The target is a DUF3240 family protein from Pseudomonadota.

Target sequence: MPAPDTCLNLVMPSALAGDVVDLLLDHAELQISFASFPVSAHGADVALVDPSEHVSGQASRIQIQLLLRREDADTVLGHLKAQLPNPKVFYWSMPILSSGRLG

Starting antibody Fv, numbered sequentially along each chain: VH: QVQLLESGGKLVKPGGSLRLSCAASGFTFSDAAMIWIRQAPGKGLEWISYIGRSGETKIYADSLMGRFTISRDNAKNSLYLQMNSLRTEDTAVYYCARRSHYFDESTGRYKLLEHWGQGTLVTVSS VL: DIVMTQSPLSLPVTPGEPASISCRSSQSLLLSNGNNLLEWYLQKPGQSPQLLIYLGSNRASGVPDRFSGSGSGTDFTLKISRVEAEDAGVYYCMQTVGRSYTFGGGTKVEIK

Structure prediction before any mutation:
Amino acid sequence: MPAPDTCLNLVMPSALAGDVVDLLLDHAELQISFASFPVSAHGADVALVDPSEHVSGQASRIQIQLLLRREDADTVLGHLKAQLPNPKVFYWSMPILSSGRLG
Amino acid sequence: QVQLLESGGKLVKPGGSLRLSCAASGFTFSDAAMIWIRQAPGKGLEWISYIGRSGETKIYADSLMGRFTISRDNAKNSLYLQMNSLRTEDTAVYYCARRSHYFDESTGRYKLLEHWGQGTLVTVSS
Amino acid sequence: DIVMTQSPLSLPVTPGEPASISCRSSQSLLLSNGNNLLEWYLQKPGQSPQLLIYLGSNRASGVPDRFSGSGSGTDFTLKISRVEAEDAGVYYCMQTVGRSYTFGGGTKVEIK
Repeated sequence: MPAPDTCLNLVMPSALAGDVVDLLLDHAELQISFASFPVSAHGADVALVDPSEHVSGQASRIQIQLLLRREDADTVLGHLKAQLPNPKVFYWSMPILSSGRLG
Repeated sequence: QVQLLESGGKLVKPGGSLRLSCAASGFTFSDAAMIWIRQAPGKGLEWISYIGRSGETKIYADSLMGRFTISRDNAKNSLYLQMNSLRTEDTAVYYCARRSHYFDESTGRYKLLEHWGQGTLVTVSS
Repeated sequence: DIVMTQSPLSLPVTPGEPASISCRSSQSLLLSNGNNLLEWYLQKPGQSPQLLIYLGSNRASGVPDRFSGSGSGTDFTLKISRVEAEDAGVYYCMQTVGRSYTFGGGTKVEIK
């Protein structure tokens, strides 16, 4: 496997995390490293102004990081946009300077 | 034992509407994506719709032209397909199926778990 | 939509002999990690379909090892090393690369 050069990040409400993982598994093999973790997000792009979320008292966010080759990240993102055109899912990508295992 | 049981298939006239149900048991319904597939008599399989675990992600085959709506009620372990503006070419056996991804800790890999119901026949005829 | 083309349409097989079914896609199904987003299903007479192979070559749980999937990109093959009577039915390939999941037209395997 060639070393990943791109980190694709996705942030979504926790209720959508399972949906996103399922679509990733249908359209990308998870032999590529990823992590998911809860986050506190602030600002307009991740801020919740939806009355239904305020009525629930709290919205949880999950961030998923995918370590991929650039062409795979573009493909995965294209599939997600086509199958999950959901504005609650925010993404960004960034280059990886280096990666590896210490052993 | 995973079980999926479709119901609601019957004879309807063109232009009519029909709601199909799929009752699920033997697994945690809210952890699985669900799909509808149909098979016209004597023909092959056609995927028609997908719904994610939460019920928020809904995907439809373009051939349906917005006439069908997939939904689920996780509290009732039930999947639904609302079919409107029915045409004779919608005549088919309709299957619901579970499409689930399971992380096997012993291998460190995901496995695809899938199970289909027995189907329910919808006939659209004058 | 990605078009999936199967051949042959019908395949009569003597028990104990091998069988080979071809599936071709209009677009590559290959991921850069070497896996292909292709599945194989069997629909036995009077039954609903069952998954045989996923990701091009992985056998689903409970599927005998006489079934194997191979190929890459646009050309895929399902092989049955020694056909048994219970293998009769219609075999379908399916892709999950596109927004719409699409099946091939089916290959009917008949036991002679």

All structures and binding effects here come from computation, not from measurement.

## Heavy 56 and light 32

What happens if heavy glutamate 56 changes to lysine, and light serine 32 to alanine? The glutamate rests against target Leu16 and forms a salt bridge with target Lys88, while the serine hydrogen-bonds to target Asp72.

Predicted binding is much weaker, and the pose is uncertain. Charge repulsion and the missing hydroxyl could each contribute.

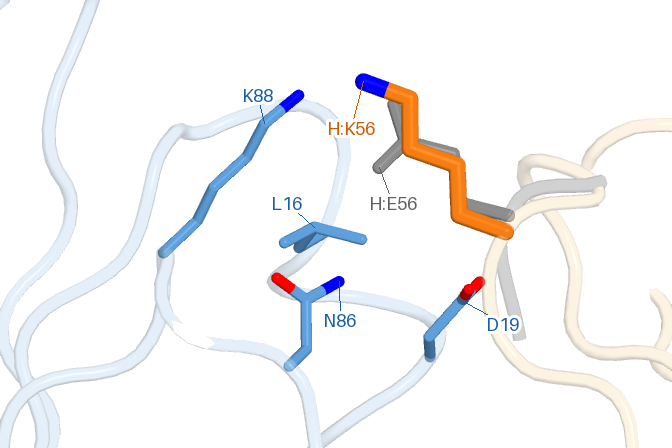
Heavy glutamate 56 to lysine, overlaid on the earlier pose near target Leu16 and Lys88, with the old side chain gray, the new orange and target residues blue. The close-ups each come from a single predicted structure, whose polar contacts are dashed; the text goes by what most predictions agree on, which may be fewer bonds.

## Light 98

Light glycine 98 only grazes target His27 and Gln83. What does a change to methionine do?

It is predicted to impair binding. Methionine lies against target Ala82 and Gln83, and new hydrogen bonds form elsewhere, but light Arg99 leaves target Ala82 and light Asn35 loses its bond to target Glu29. The added bulk may displace its neighbors.

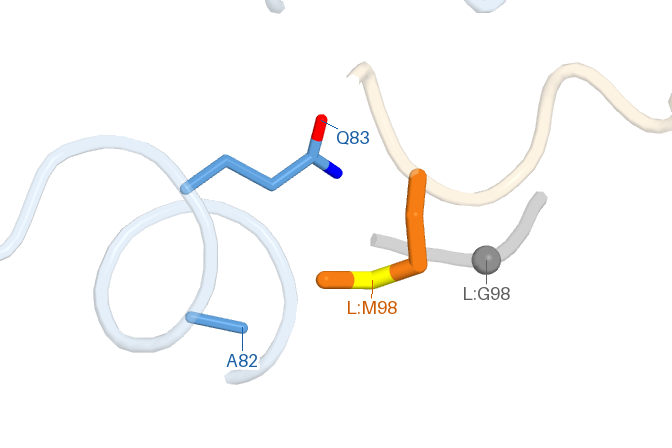
Light glycine 98 to methionine, with target Ala82 and Gln83.

## Heavy 53

Heavy arginine 53 touches target Gly18, hydrogen-bonds through its backbone to target Asp19 and pairs with target Asp22. How does a change to tyrosine fare?

Predicted binding becomes far weaker, with no reliable pose. Tyrosine cannot form the salt bridge, so this acidic helix probably favors the positive charge.

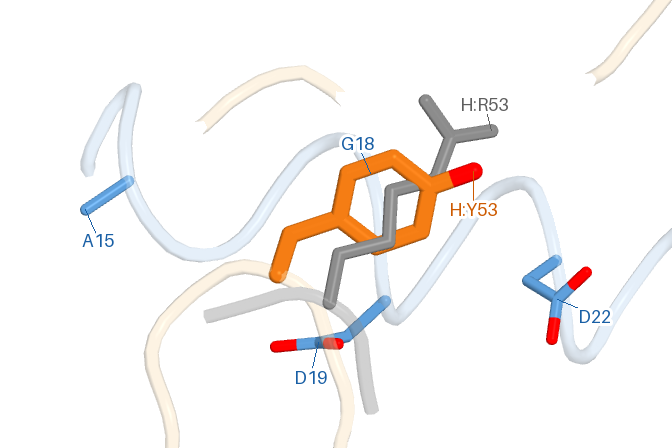
Heavy arginine 53 to tyrosine, with target Gly18, Asp19 and Asp22.

## Light 96

What about light threonine 96 to tyrosine, where the threonine's backbone hydrogen-bonds to target His27?

Predicted binding is weaker, and the placement is doubtful. A backbone bond gains nothing directly from a larger side chain, and the ring may crowd the loop.

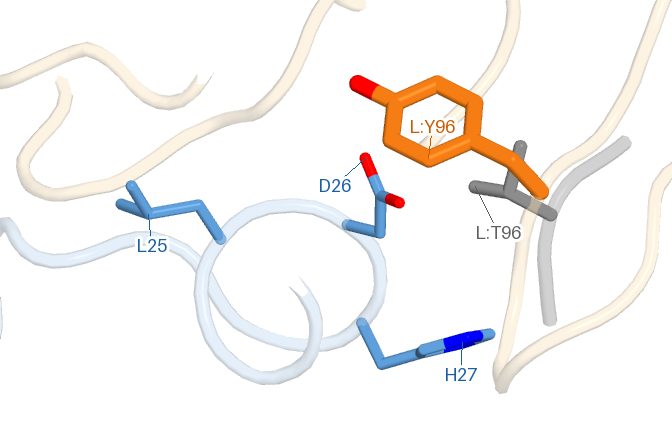
Light threonine 96 to tyrosine, overlaid on the earlier pose near target Asp26 and His27.

## Heavy 52 and light 33

Heavy glycine 52 brushes target Asp19, and light asparagine 33 brushes target Met1, Glu29 and Ile32. What follows from changing the glycine to asparagine and the asparagine to threonine?

The pair is predicted to impair binding severely, and no clear pose emerges. Position 52 may have little room for a side chain, though neither change is tested alone.

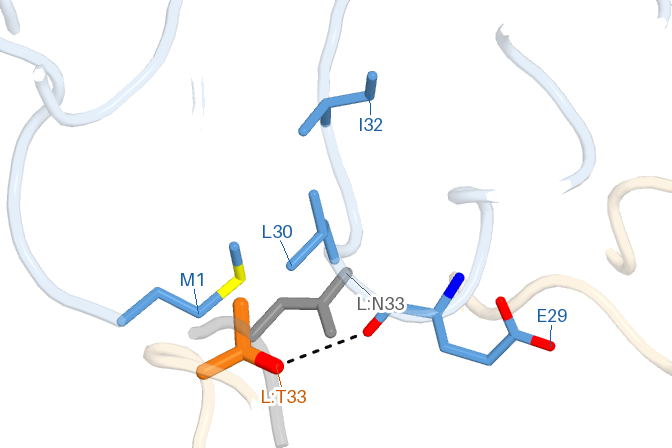
Light asparagine 33 to threonine, with target Met1, Glu29 and Ile32.

## Light 31

Light leucine 31 sits against target Ala28. Does a change to asparagine matter?

Predicted binding is essentially unchanged, so the incumbent stays. Asparagine contacts target Glu29, and light Leu55 reaches target Gln31, while light Asn35 and Arg99 lose their contacts with target Glu29 and Ala82. Gains and losses appear to cancel.

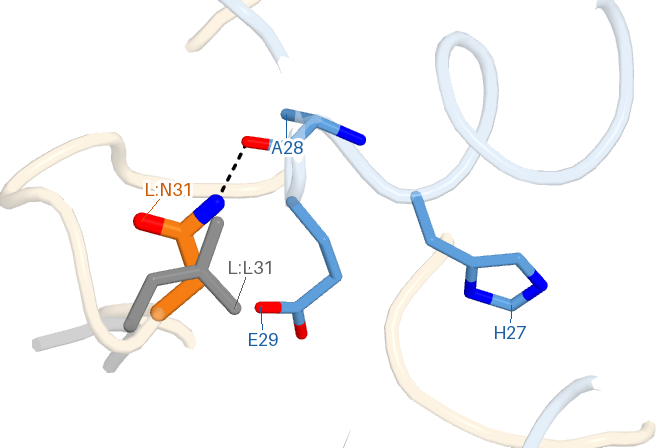
Light leucine 31 to asparagine, with target Ala28 and Glu29.

## Heavy 57

Heavy threonine 57 hydrogen-bonds to target Asp19 and lies against it and target Leu84. What comes of changing it to methionine?

Predicted binding is stronger, and this variant becomes the incumbent. Methionine spans target Asp19, Leu23, Gln83 and Leu84. Its long, flexible, nonpolar chain probably covers the leucines well enough to repay the lost hydrogen bond.

The pose also shifts. Heavy Lys111 pairs with target Asp26, heavy Arg109 meets target Leu25, and light Ser32 bonds to target Gln31. Meanwhile heavy Tyr50, His101 and Tyr110 each give up a contact.

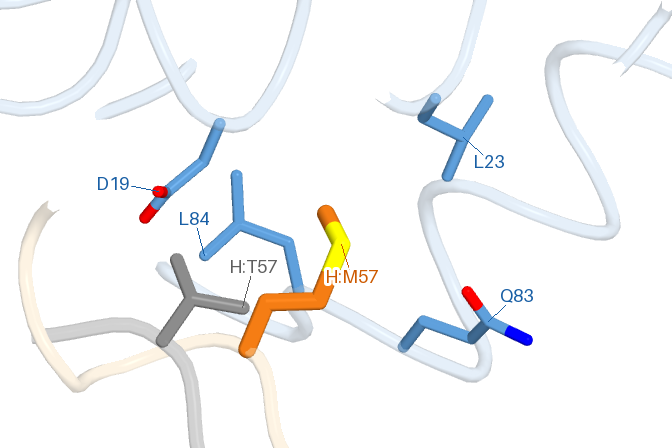
Heavy threonine 57 to methionine, with target Asp19, Leu23, Gln83 and Leu84.

## Heavy 109

With heavy arginine 109 now resting on target Leu25, what does changing it to alanine do?

The change is predicted to improve binding and is carried forward. Alanine hardly reaches the leucine, but heavy His101 regains a hydrogen bond to target Asp26, and light Gly98 forms a backbone-to-backbone bond with that aspartate. Removing the long side chain may let the loops settle more favorably.

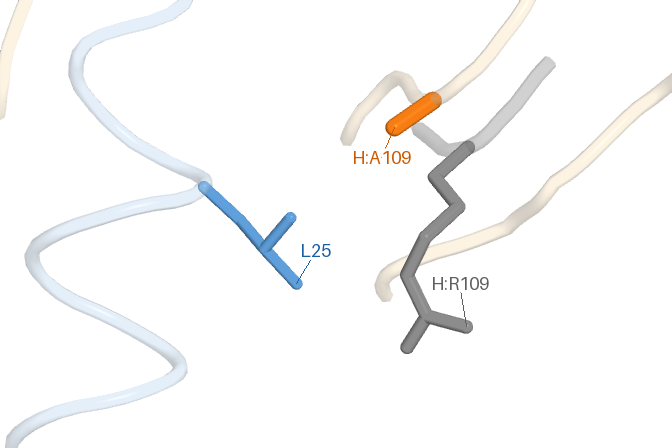
Heavy arginine 109 to alanine, with target Leu25.

## Heavy 54

Heavy serine 54 hydrogen-bonds to target Asp19 through both backbone and side chain. What if it changes to aspartate?

Predicted binding is far weaker, without a dependable pose. The likely cause is that a hydrogen-bond donor gives way to a negative charge facing another negative charge.

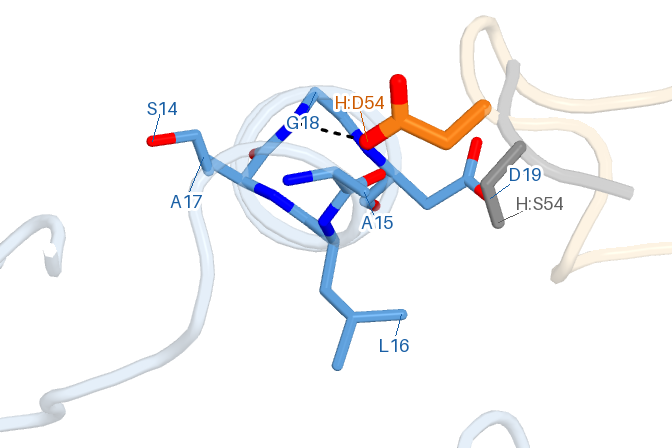
Heavy serine 54 to aspartate, with target Ala15, Leu16 and Asp19.

## Heavy 52 and 101

How does the incumbent respond to heavy glycine 52 to methionine together with heavy histidine 101 to glutamate? The glycine skims target Asp19. The histidine bonds to target Asp22 and Asp26 and touches target Leu25.

Much weaker binding is predicted, and the pose is unresolved. Glutamate would plausibly repel both aspartates, and methionine may crowd position 52, but their effects cannot be separated.

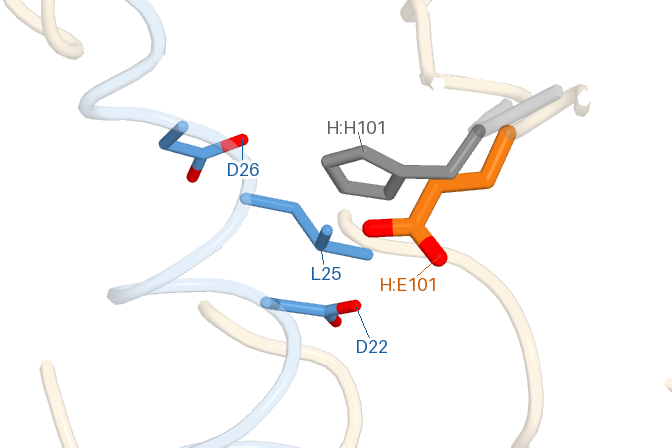
Heavy histidine 101 to glutamate, overlaid on the earlier pose near target Asp22, Leu25 and Asp26.

## Heavy 56 and 57

Heavy glutamate 56 now touches target Leu16 and bonds to target Asn86, while heavy methionine 57 covers target Asp19, Val20, Leu23, Gln83 and Leu84. What results from changing the glutamate to methionine and the methionine to threonine?

This variant is predicted to impair binding greatly, and its placement is uncertain. Threonine undoes an earlier gain, and losing the glutamate's hydrogen bond may add to the cost.

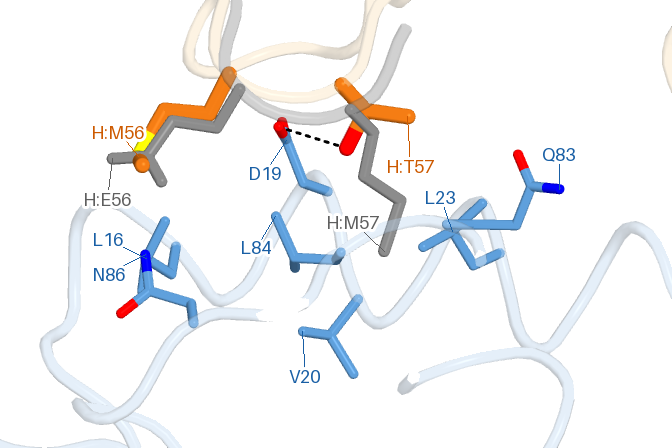
Heavy glutamate 56 to methionine and methionine 57 to threonine, with target Leu16, Leu23, Leu84 and Asn86.

## Heavy 101 and 111

Heavy histidine 101 bonds to target Asp22 and Asp26, and heavy lysine 111 lies against target Asp26 and bonds to its backbone. What happens when each changes to arginine?

Predicted binding is much weaker. Arg101 forms a salt bridge with target Asp26 and bonds to the backbone of target Leu25, but no longer engages target Asp22. Arg111 makes no lasting contact, and heavy Glu56, light Ser32 and light Gly98 lose hydrogen bonds. Fit seems to matter here as well as charge, though either change could be responsible.

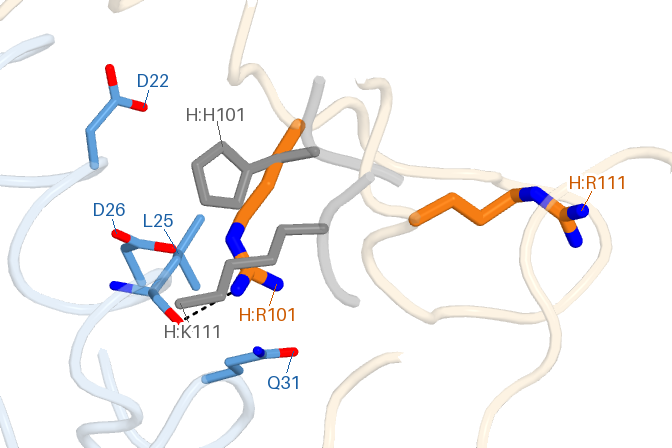
Heavy histidine 101 and lysine 111 to arginine, with target Asp22, Leu25 and Asp26.

## Heavy 50 and light 33

Heavy tyrosine 50 now just grazes target Asp22 and Asp26, and light asparagine 33 grazes target Gln31. What is the effect of changing the tyrosine to arginine and the asparagine to aspartate?

Together they are predicted to impair binding sharply, leaving no trustworthy pose. The sparse original contacts do not explain why.

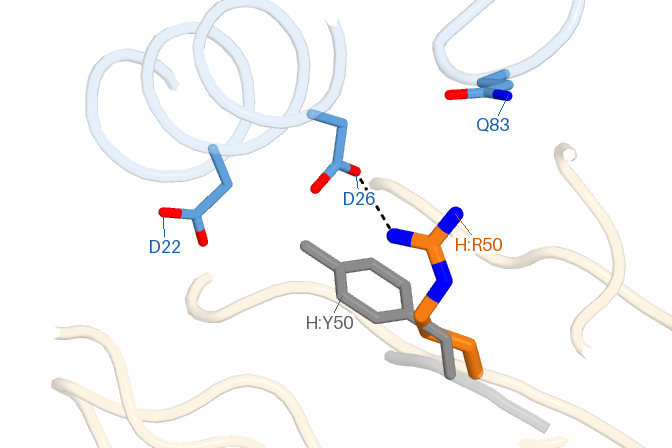
Heavy tyrosine 50 to arginine, with target Asp22, Asp26 and Gln83.

## Heavy 57 again

How does heavy methionine 57 to asparagine fare, where methionine covers target Asp19, Val20, Leu23, Gln83 and Leu84?

Predicted binding is far weaker. Asparagine keeps only target Leu84, heavy Ile59 leaves target Gln83, and light Ser32 and Gly98 lose hydrogen bonds. Like threonine, asparagine is probably too short and polar to cover this patch.

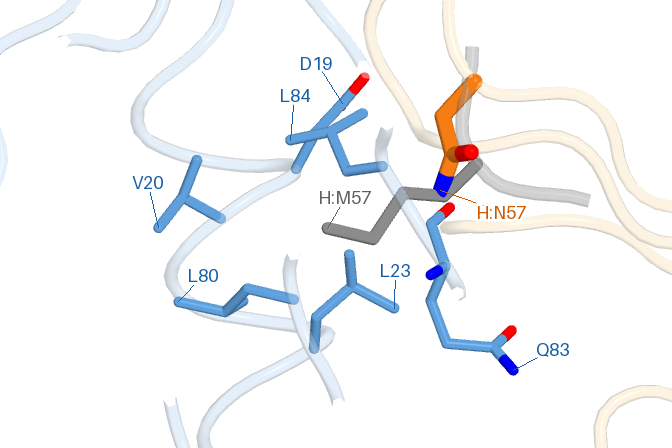
Heavy methionine 57 to asparagine, with target Val20, Leu23, Gln83 and Leu84.

## Heavy 33 and 113

Heavy alanine 33 scarcely meets target Asp22, and heavy leucine 113 has no stable target contact. What do alanine 33 to serine and leucine 113 to isoleucine do together?

Stronger binding is predicted, and both changes are kept. Neither residue gains a contact, and light Gly98 loses its backbone bond to target Asp26. The contacts do not account for the gain, and neither change can be credited alone.

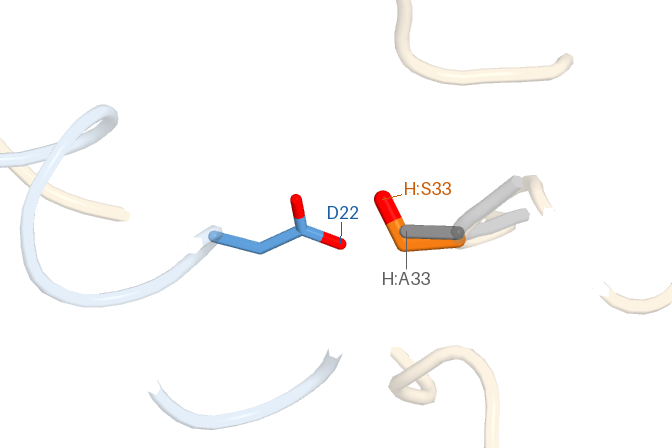
Heavy alanine 33 to serine, with target Asp22.

## What the target favors

The best design carries four heavy-chain changes: alanine 33 to serine, threonine 57 to methionine, arginine 109 to alanine and leucine 113 to isoleucine. Its predicted binding is much stronger than that of the starting design, and its modelled interface is well defined.

Final sequence: VH: QVQLLESGGKLVKPGGSLRLSCAASGFTFSDASMIWIRQAPGKGLEWISYIGRSGEMKIYADSLMGRFTISRDNAKNSLYLQMNSLRTEDTAVYYCARRSHYFDESTGAYKLIEHWGQGTLVTVSS VL: DIVMTQSPLSLPVTPGEPASISCRSSQSLLLSNGNNLLEWYLQKPGQSPQLLIYLGSNRASGVPDRFSGSGSGTDFTLKISRVEAEDAGVYYCMQTVGRSYTFGGGTKVEIK

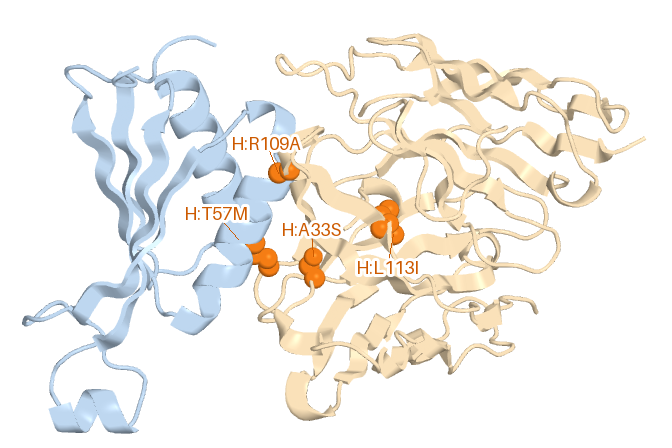
The final complex, with the target pale blue, the binder pale orange and the changed side chains as orange spheres.

The predictions favor hydrogen-bond donors and well-placed positive charges along target Asp19, Asp22 and Asp26. Heavy Ser54 serves the first, heavy Arg53 the second, and heavy Arg99, His101 and Lys111, with light Arg99, the third. They also favor a long nonpolar side chain at heavy 57, over target Val20, Leu23 and Leu84, and a small one at heavy 109.

They argue against acidic residues facing the aspartates, short polar residues at heavy 57, tyrosine at heavy 53, and bulk at light 96 or 98. Keeping heavy Gly52 and Glu56 also looks prudent, although each is changed only alongside another residue.